# Designing a minibinder against a DUF5615 protein

A tyrosine followed directly by a tryptophan marked this site, near the C-terminus of a DUF5615 domain-containing protein from a Chloroflexota bacterium. The binder was a 66-residue, three-helix miniprotein. All structures and binding effects here were inferred by computation, not observed in experiments.

Target: MKIYLDDCAYSKRLKRQLEAAGHQVQTPFDAGLSGQPDDVHLGYAAEHGWALLTYNADDFITLHEQSSAHAGLLIVCQDADMTKNMRYADIVQVVQNLAASDVPIAGQLYVLNYWKW

Starting binder: DLEVTKKMIEKAREVEKKYGLPPLSDEEIKEIIRRYRELAKEYGYPETKASIANILLADAAERKNQ

Computed backbone of the complex, before any changes:
């Protein structure tokens, strides 16, 4: 899967683990878009066919409800209790589960936490 | 839970038809929705217009793994 890894979700380790699982990963830094607002990131990802992965659910849900013209939105929910959060290996697994399900990705918003099995 | 059953069941039937999923009983649909909404409440997951599709597709994929 082609994944645009939002700044709030970015870690070098997560990027490497997604790539090791066979996904292509791009970041705002790679695109030259560091510090740009969320709609700029989503527009870029849409133009180039990247599914955008983010921890920032509220802002991207709002953008999705305004327009579904994107290549996919993958939301990872976080809790203040770190023991409830998906580890990087879990995030990779739920991305794999989604990708293997043959469901449409473009134009869709998924909360990846539901795909943990 | 009644608020979950009527509108959400109707939407779940639309999702089943749209994606060609085998039809489930009303009781099964209610349990799937309840299970995922309890997870959402515990972990703070957002509910969106796409939540019913997300839940049913995830459940169908999980069933294939069993």
């Amino acid at each position: 899967m082609k994944i645009y890894l939002d700044d709030c979700a970015y870690s070098k380790r997560l990027k490497r683990q997604l790539e090791a699982a066979g996904h292509q990963v791009q970041t705002p830094f790679d695109a030259g878009l560091s510090g740009q607002p969320d709609d700029v990131h989503l527009g870029y990802a849409a133009e180039h066919g990247w599914a955008l992965l983010t921890y920032n659910a509220d802002d991207f849900i709002t953008l999705h409800e305004q327009s579904s013209a994107h290549a996919g939105l993958l939301i990872v929910c976080q809790d203040a209790d770190m023991t409830k959060n998906m580890r990087y290996a879990d995030i990779v697994q739920v991305v794999q589960n989604l990708a293997a399900s043959d469901v449409p990705i473009a134009g869709q918003l998924y909360v990846l936490n539901y795909w943990k099995w | 839970d009644l608020e979950v059953t009527k509108k959400m069941i109707e939407k779940a039937r639309e999702v089943e038809k749209k994606y060609g999923l085998p039809p489930l009983s009303d009781e099964e649909i209610k349990e799937i929705i309840r299970r995922y909404r309890e997870l959402a409440k515990e972990y703070g997951y957002p509910e969106t217009k796409a939540s019913i599709a997300n839940i049913l597709l995830a459940d169908a994929a999980e069933r294939k793994n069993q």

In each round, a script made swaps in the template, meaning the best binder so far.

## Round 1: L39K and P46K

With L39K and P46K, binding was expected to stay level with the template, which was kept. In helix 2, Leu39 had no stable contact, and lysine only grazed target Asn113, Tyr114 and Lys116. In the following loop, Pro46 had rested on target Ile61, Cys77 and Val111, whereas lysine just brushed Asp58. That lost packing apparently cost little or was offset.

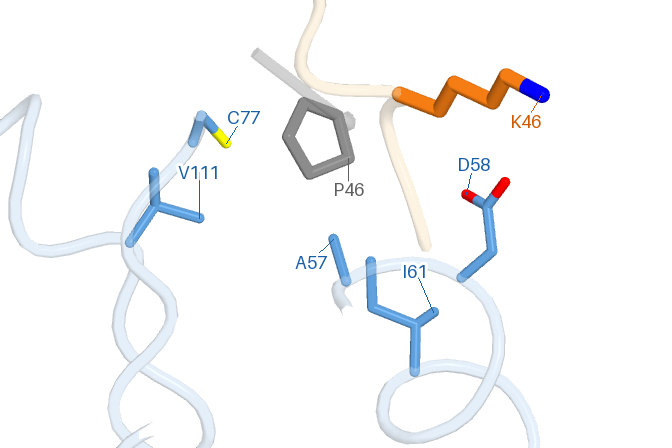
P46K, with the old side chain in gray, the new one in orange, and target residues including Asp58, Ile61, Cys77 and Val111 in blue. In every panel, a dashed line is a polar contact in that particular model; the description keeps to bonds found in a majority of the models.

## Round 2: Y19S, Y45T and T48Y

Applied to the template, Y19S, Y45T and T48Y disfavored predicted binding. Tyr19 in helix 1 had touched target Pro104. In the loop, Tyr45 had covered target Cys77, Val111, Asn113 and Tyr114, and Thr48 had met Ile61. The variant could not be placed reliably, perhaps because two broad rings gave way to short polar groups.

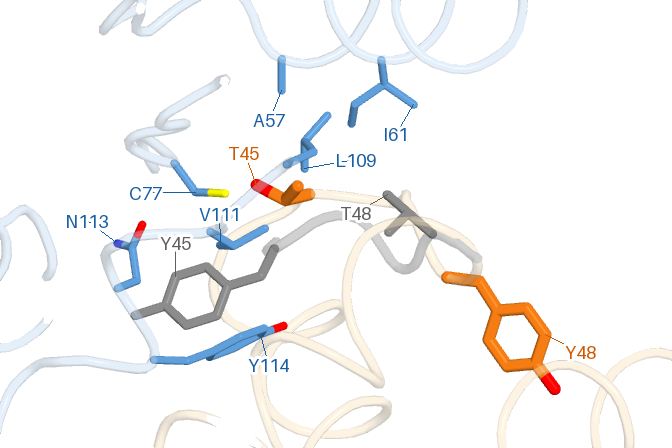
Y45T and T48Y beside target Ile61, Cys77, Val111 and Tyr114.

## Round 3: Y43F, A58R and A61L

When Y43F, A58R and A61L were modeled, the complex was destabilized. Tyr43 in helix 2 had leaned on target Lys84. In helix 3, Ala58 had lain against target Tyr114 and Trp115, and Ala61 against Trp115 and Trp117. No dependable pose emerged; longer side chains may have crowded those rings.

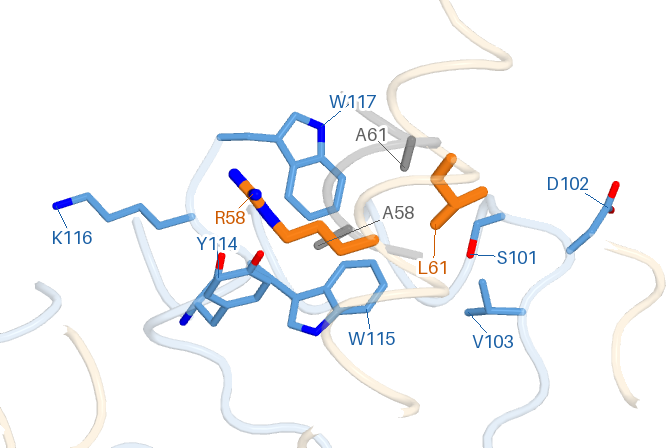
A58R and A61L near target Tyr114, Trp115 and Trp117.

## Round 4: E27S, K49L and N54A

The E27S, K49L and N54A variant showed reduced predicted binding, and its placement was uncertain. Glu27 and Lys49 had no lasting target contacts. Asn54 in helix 3 had touched target Tyr110 and hydrogen-bonded to Trp115, so losing its polar group was a plausible cause.

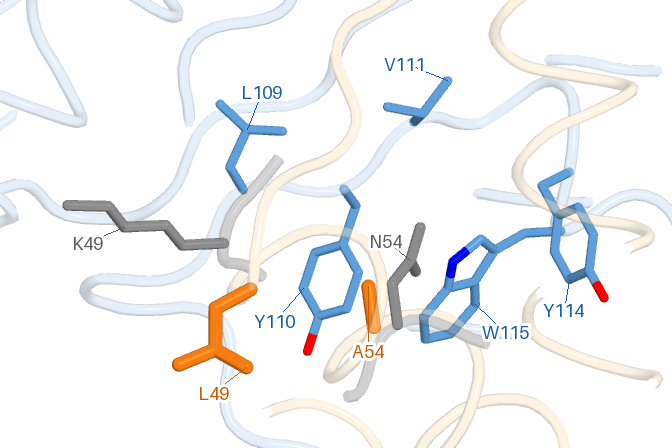
N54A and K49L, with target Tyr110 and Trp115.

## Round 5: Y19K, L57F and N65I

Given Y19K, L57F and N65I, the model expected diminished binding and settled on no clear pose. Binder Tyr19 had contacted target Pro104, while in helix 3 Leu57 had nestled against Val103 and Trp115, and Asn65 had skimmed Trp117. A rigid phenylalanine may have fitted poorly in leucine's place.

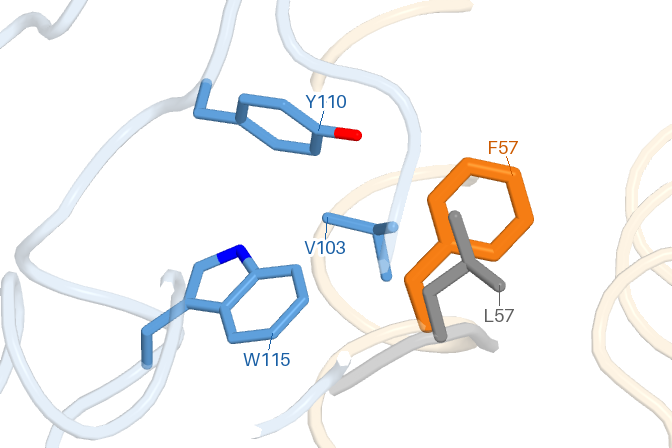
L57F among target Val103, Tyr110 and Trp115.

## Round 6: E47F, S51L and N54S

E47F, S51L and N54S presumably made the binder far superior in predicted binding, and this became the template. Ser54 traded asparagine's bond to target Trp115 for one to the Leu109 backbone, still touching Tyr110. A short hydroxyl side chain plausibly suited that strand. Leu51 in helix 3 grazed target Leu109, where serine had made no steady contact, and loop position 47 stayed uninvolved.

Binder Tyr43 moved from target Lys84 to Cys77, and Tyr45 gained Ala57. The predicted gain came despite binder Thr48 leaving Ile61 and Glu42 nearing the like-charged Asp79.

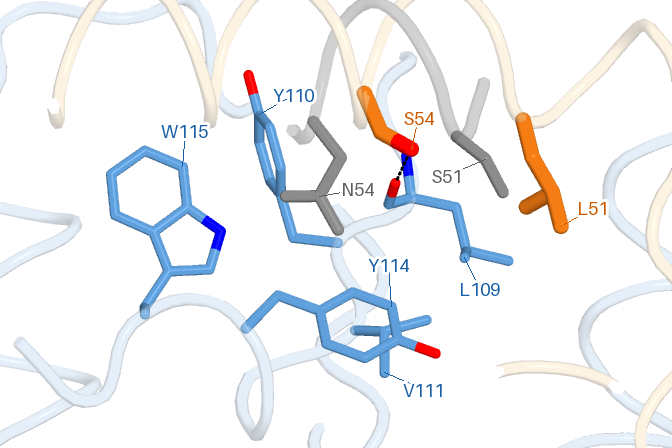
N54S and S51L beside target Leu109, Tyr110 and Trp115.

## Round 7: L39F and E62R

With L39F and E62R, binding was expected to increase, and both were carried forward. Leu39 had by now reached target Tyr114; phenylalanine extended to Cys77 and Asn113 too. In helix 3, Arg62 kept glutamate's contact with target Trp117 and added a hydrogen bond to the Tyr114 backbone. Either could have helped. Binder Leu51 also gained Ile61 and Tyr43 gained Gln78, while Ala61 lost Trp117.

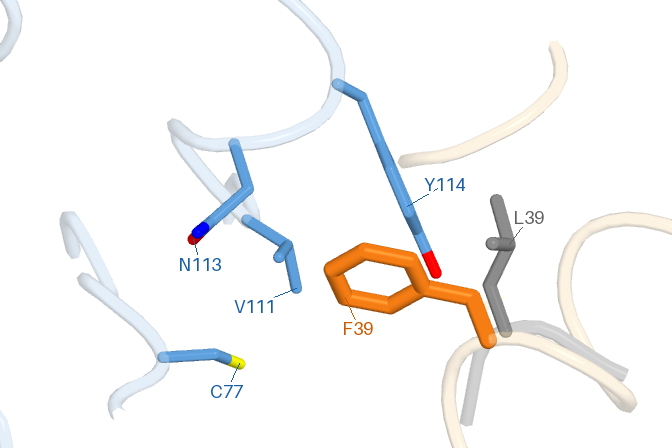
L39F against target Cys77, Asn113 and Tyr114.

## Round 8: F39S, L51D and A61L

Applied to the template, F39S, L51D and A61L strongly disfavored predicted binding, leaving no trustworthy pose. The swaps removed the binder's ring from beside target Tyr114, put a charge where leucine had met the hydrophobic Ile61, and added bulk facing Trp115. Each was a possible liability.

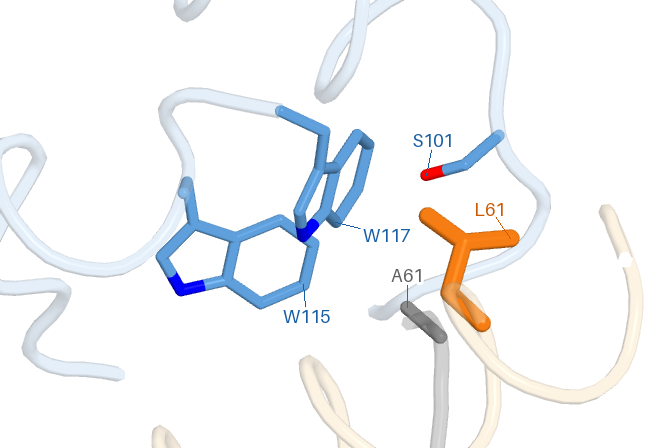
A61L near target Ser101, Trp115 and Trp117.

## Round 9: F39S, S54I and A61Y

When F39S, S54I and A61Y were modeled, the complex was greatly destabilized and its arrangement unclear. Isoleucine could not reproduce Ser54's hydrogen bond to the target's Leu109 backbone. The Phe39 ring was again gone, and tyrosine may have been too large to face target Trp115.

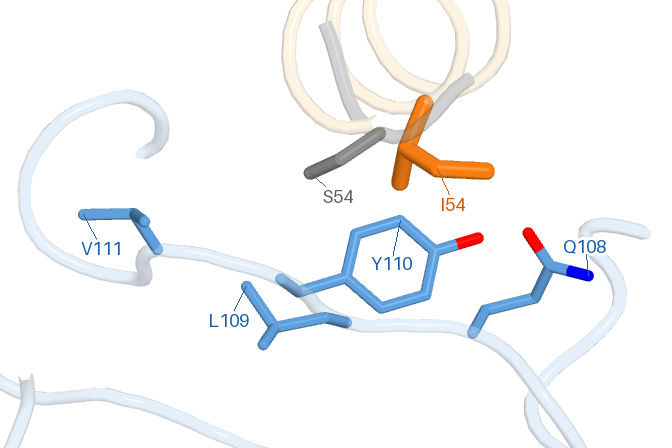
S54I beside target Gln108, Leu109, Tyr110 and Val111.

## Round 10: I55V, A61S and N65L

The I55V, A61S and N65L variant, all swaps in helix 3, showed sharply reduced predicted binding. Val55 and Leu65 made firmer contact with target Tyr114 and Trp117, respectively, and Ser61 still met Trp115. Binder Leu51 lost target Ile61, but the contacts hardly explained so large a drop.

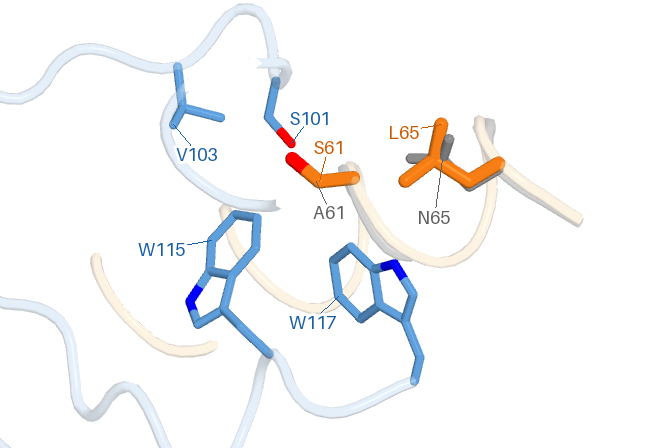
A61S and N65L near target Trp115 and Trp117.

## Round 11: E42D, A53L and A61I

Given E42D, A53L and A61I, the model expected much diminished binding and offered no reliable pose. Glu42 in helix 2 had formed a salt bridge with target Lys84, near Asp79, and Ala53 in helix 3 had brushed Gln108. Aspartate's shorter reach could have mattered, as could branched bulk replacing Ala61 against target Trp115.

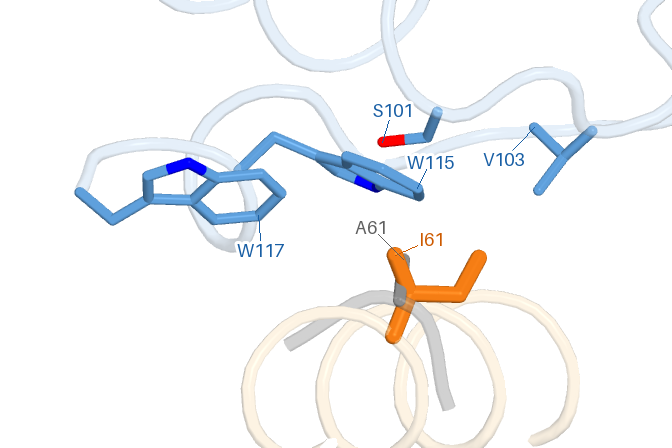
A61I beside target Val103, Trp115 and Trp117.

## Round 12: K7E, F39K and P46K

K7E, F39K and P46K presumably made the binder superior in predicted binding, and it became the template. Position 7 in helix 1 stayed off the interface. Lys39 kept only target Tyr114, but binder Tyr43 picked up Asn113 and Tyr114, perhaps filling in for phenylalanine. Tyr43 also left Gln78, and binder Glu42 lost its salt bridge.

Pro46 had rested on target Asp58; Lys46 hydrogen-bonded to it through the backbone, plausibly using the amide hydrogen that proline lacks. The same two lysines had been neutral in round 1, so the changed surroundings or K7E probably mattered.

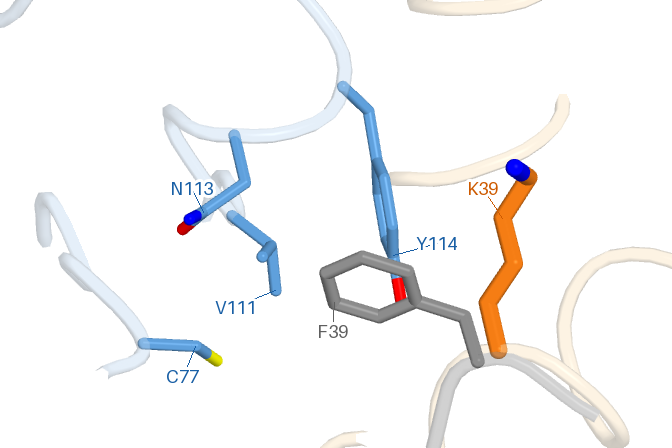
F39K beside target Cys77, Asn113 and Tyr114.

## Round 13: Y45A, A50R and L51Y

With Y45A, A50R and L51Y, binding was expected to decrease steeply. Tyr45 had spanned target Ala57, Ile61 and Cys77 and hydrogen-bonded to Tyr114; alanine reached only Cys77 and Asn113. In helix 3, Arg50 turned alanine's contact with target Glu65 into a salt bridge, and Tyr51 added Val111 to Ile61. Yet the binder shifted, losing Lys46's backbone bond and some Tyr43 packing. The Tyr45 ring may have anchored the loop.

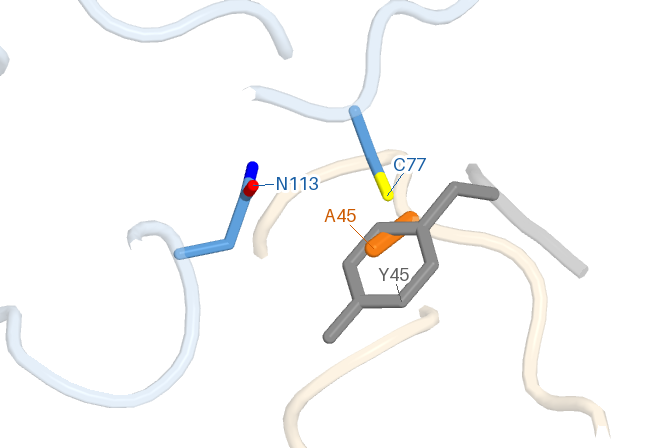
Y45A near target Cys77 and Asn113, with the old binder laid onto the new pose.

## Round 14: Y36Q, A53I and A58E

Applied to the template, Y36Q, A53I and A58E disfavored predicted binding. Gln36 in helix 2 still met target Tyr114, and Ile53 still only skimmed Gln108. Glu58 kept target Trp115, reached Tyr114 and hydrogen-bonded to Trp117. However, binder Tyr43, Ala50 and Leu51 lost Tyr114, Glu65 and Ile61, respectively. Placing a charge among aromatic rings may also have been costly.

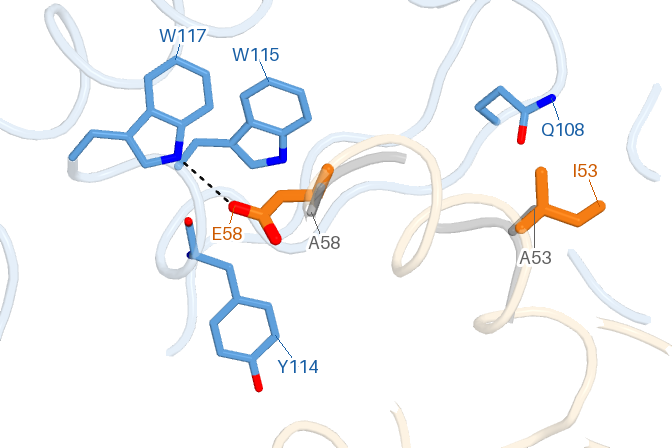
A58E and A53I, with target Gln108, Tyr114, Trp115 and Trp117.

## Round 15: Y45W and T48R

When Y45W and T48R were modeled, the complex was heavily destabilized. Trp45 covered target Ile61, Cys77 and Val111 but lacked tyrosine's bond to Tyr114. Thr48 had hydrogen-bonded to target Glu65; arginine formed salt bridges with Glu65 and Asp58, plus hydrogen bonds. Meanwhile binder Lys46 lost its backbone bond, Tyr43 left Tyr114 and Leu51 left Ile61. The new polar contacts seemingly could not repay the disturbed fit.

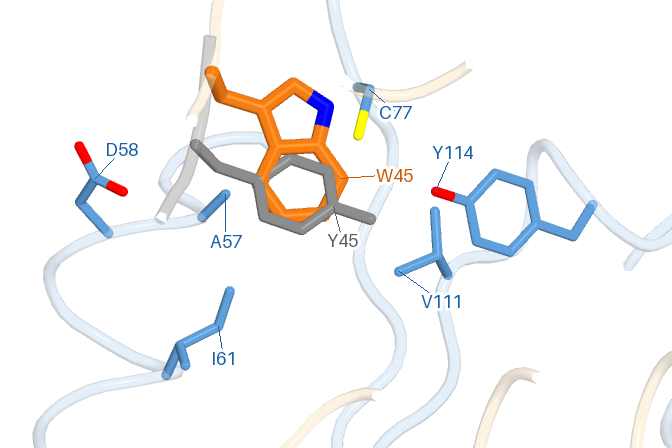
Y45W among target Ala57, Ile61, Cys77, Val111 and Tyr114.

## Round 16: A40L, Y43N and Y45E

The A40L, Y43N and Y45E variant showed far weaker predicted binding. Leu40 in helix 2 pressed more firmly on target Tyr114 than alanine had. But Asn43 merely grazed target Asp58 and Cys77, and Glu45 held no stable contact. The binder shifted, breaking Lys46's bond to Asp58 and Thr48's to Glu65. Smaller polar groups probably could not replace the two rings.

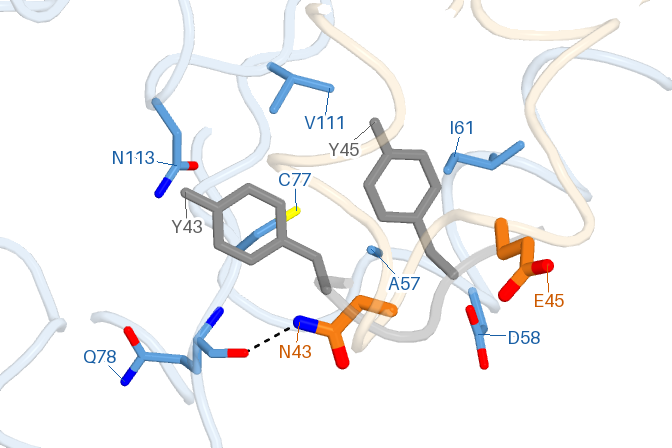
Y43N and Y45E near target Asp58, Ile61, Cys77 and Asn113.

## The final design

The best design came from round 12 and carried K7E, L39K, P46K, E47F, S51L, N54S and E62R relative to the start. Its predicted binding was far better, with a confidently modeled interface.

Final binder: DLEVTKEMIEKAREVEKKYGLPPLSDEEIKEIIRRYREKAKEYGYKFTKALIASILLADAARRKNQ

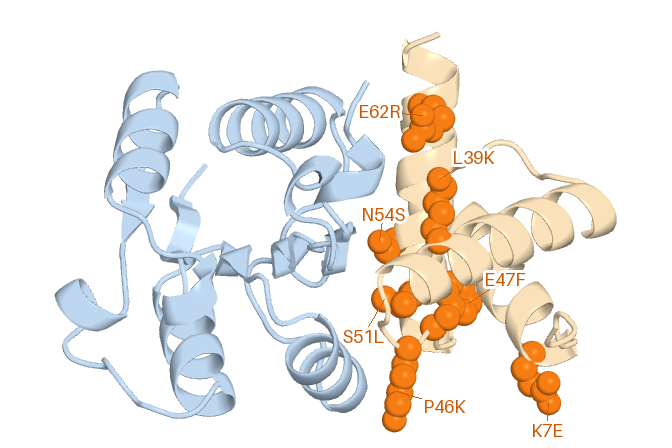
The final complex, with the target pale blue, the binder pale orange and the side chains changed from the start as orange spheres.

## What the target wants

Every round combined swaps, so these preferences remain inferences. The predictions favored binder tyrosines at 43 and 45, covering target Cys77 and Tyr114, with Tyr36 and Lys39 alongside. They favored Leu51 against target Ile61, and hydrogen bonds from the Lys46 backbone to Asp58, Thr48 to Glu65, and Ser54 to the Leu109 backbone. Binder Tyr19 and Leu57 covered the area around target Pro104, alanines at 58 and 61 faced Trp115, and Arg62 lay against Trp117.

The predictions argued against replacing Tyr45, even with tryptophan, enlarging Ala58 or Ala61, or making position 54 nonpolar. They also gave no support to adding salt bridges at the expense of the loop's existing fit.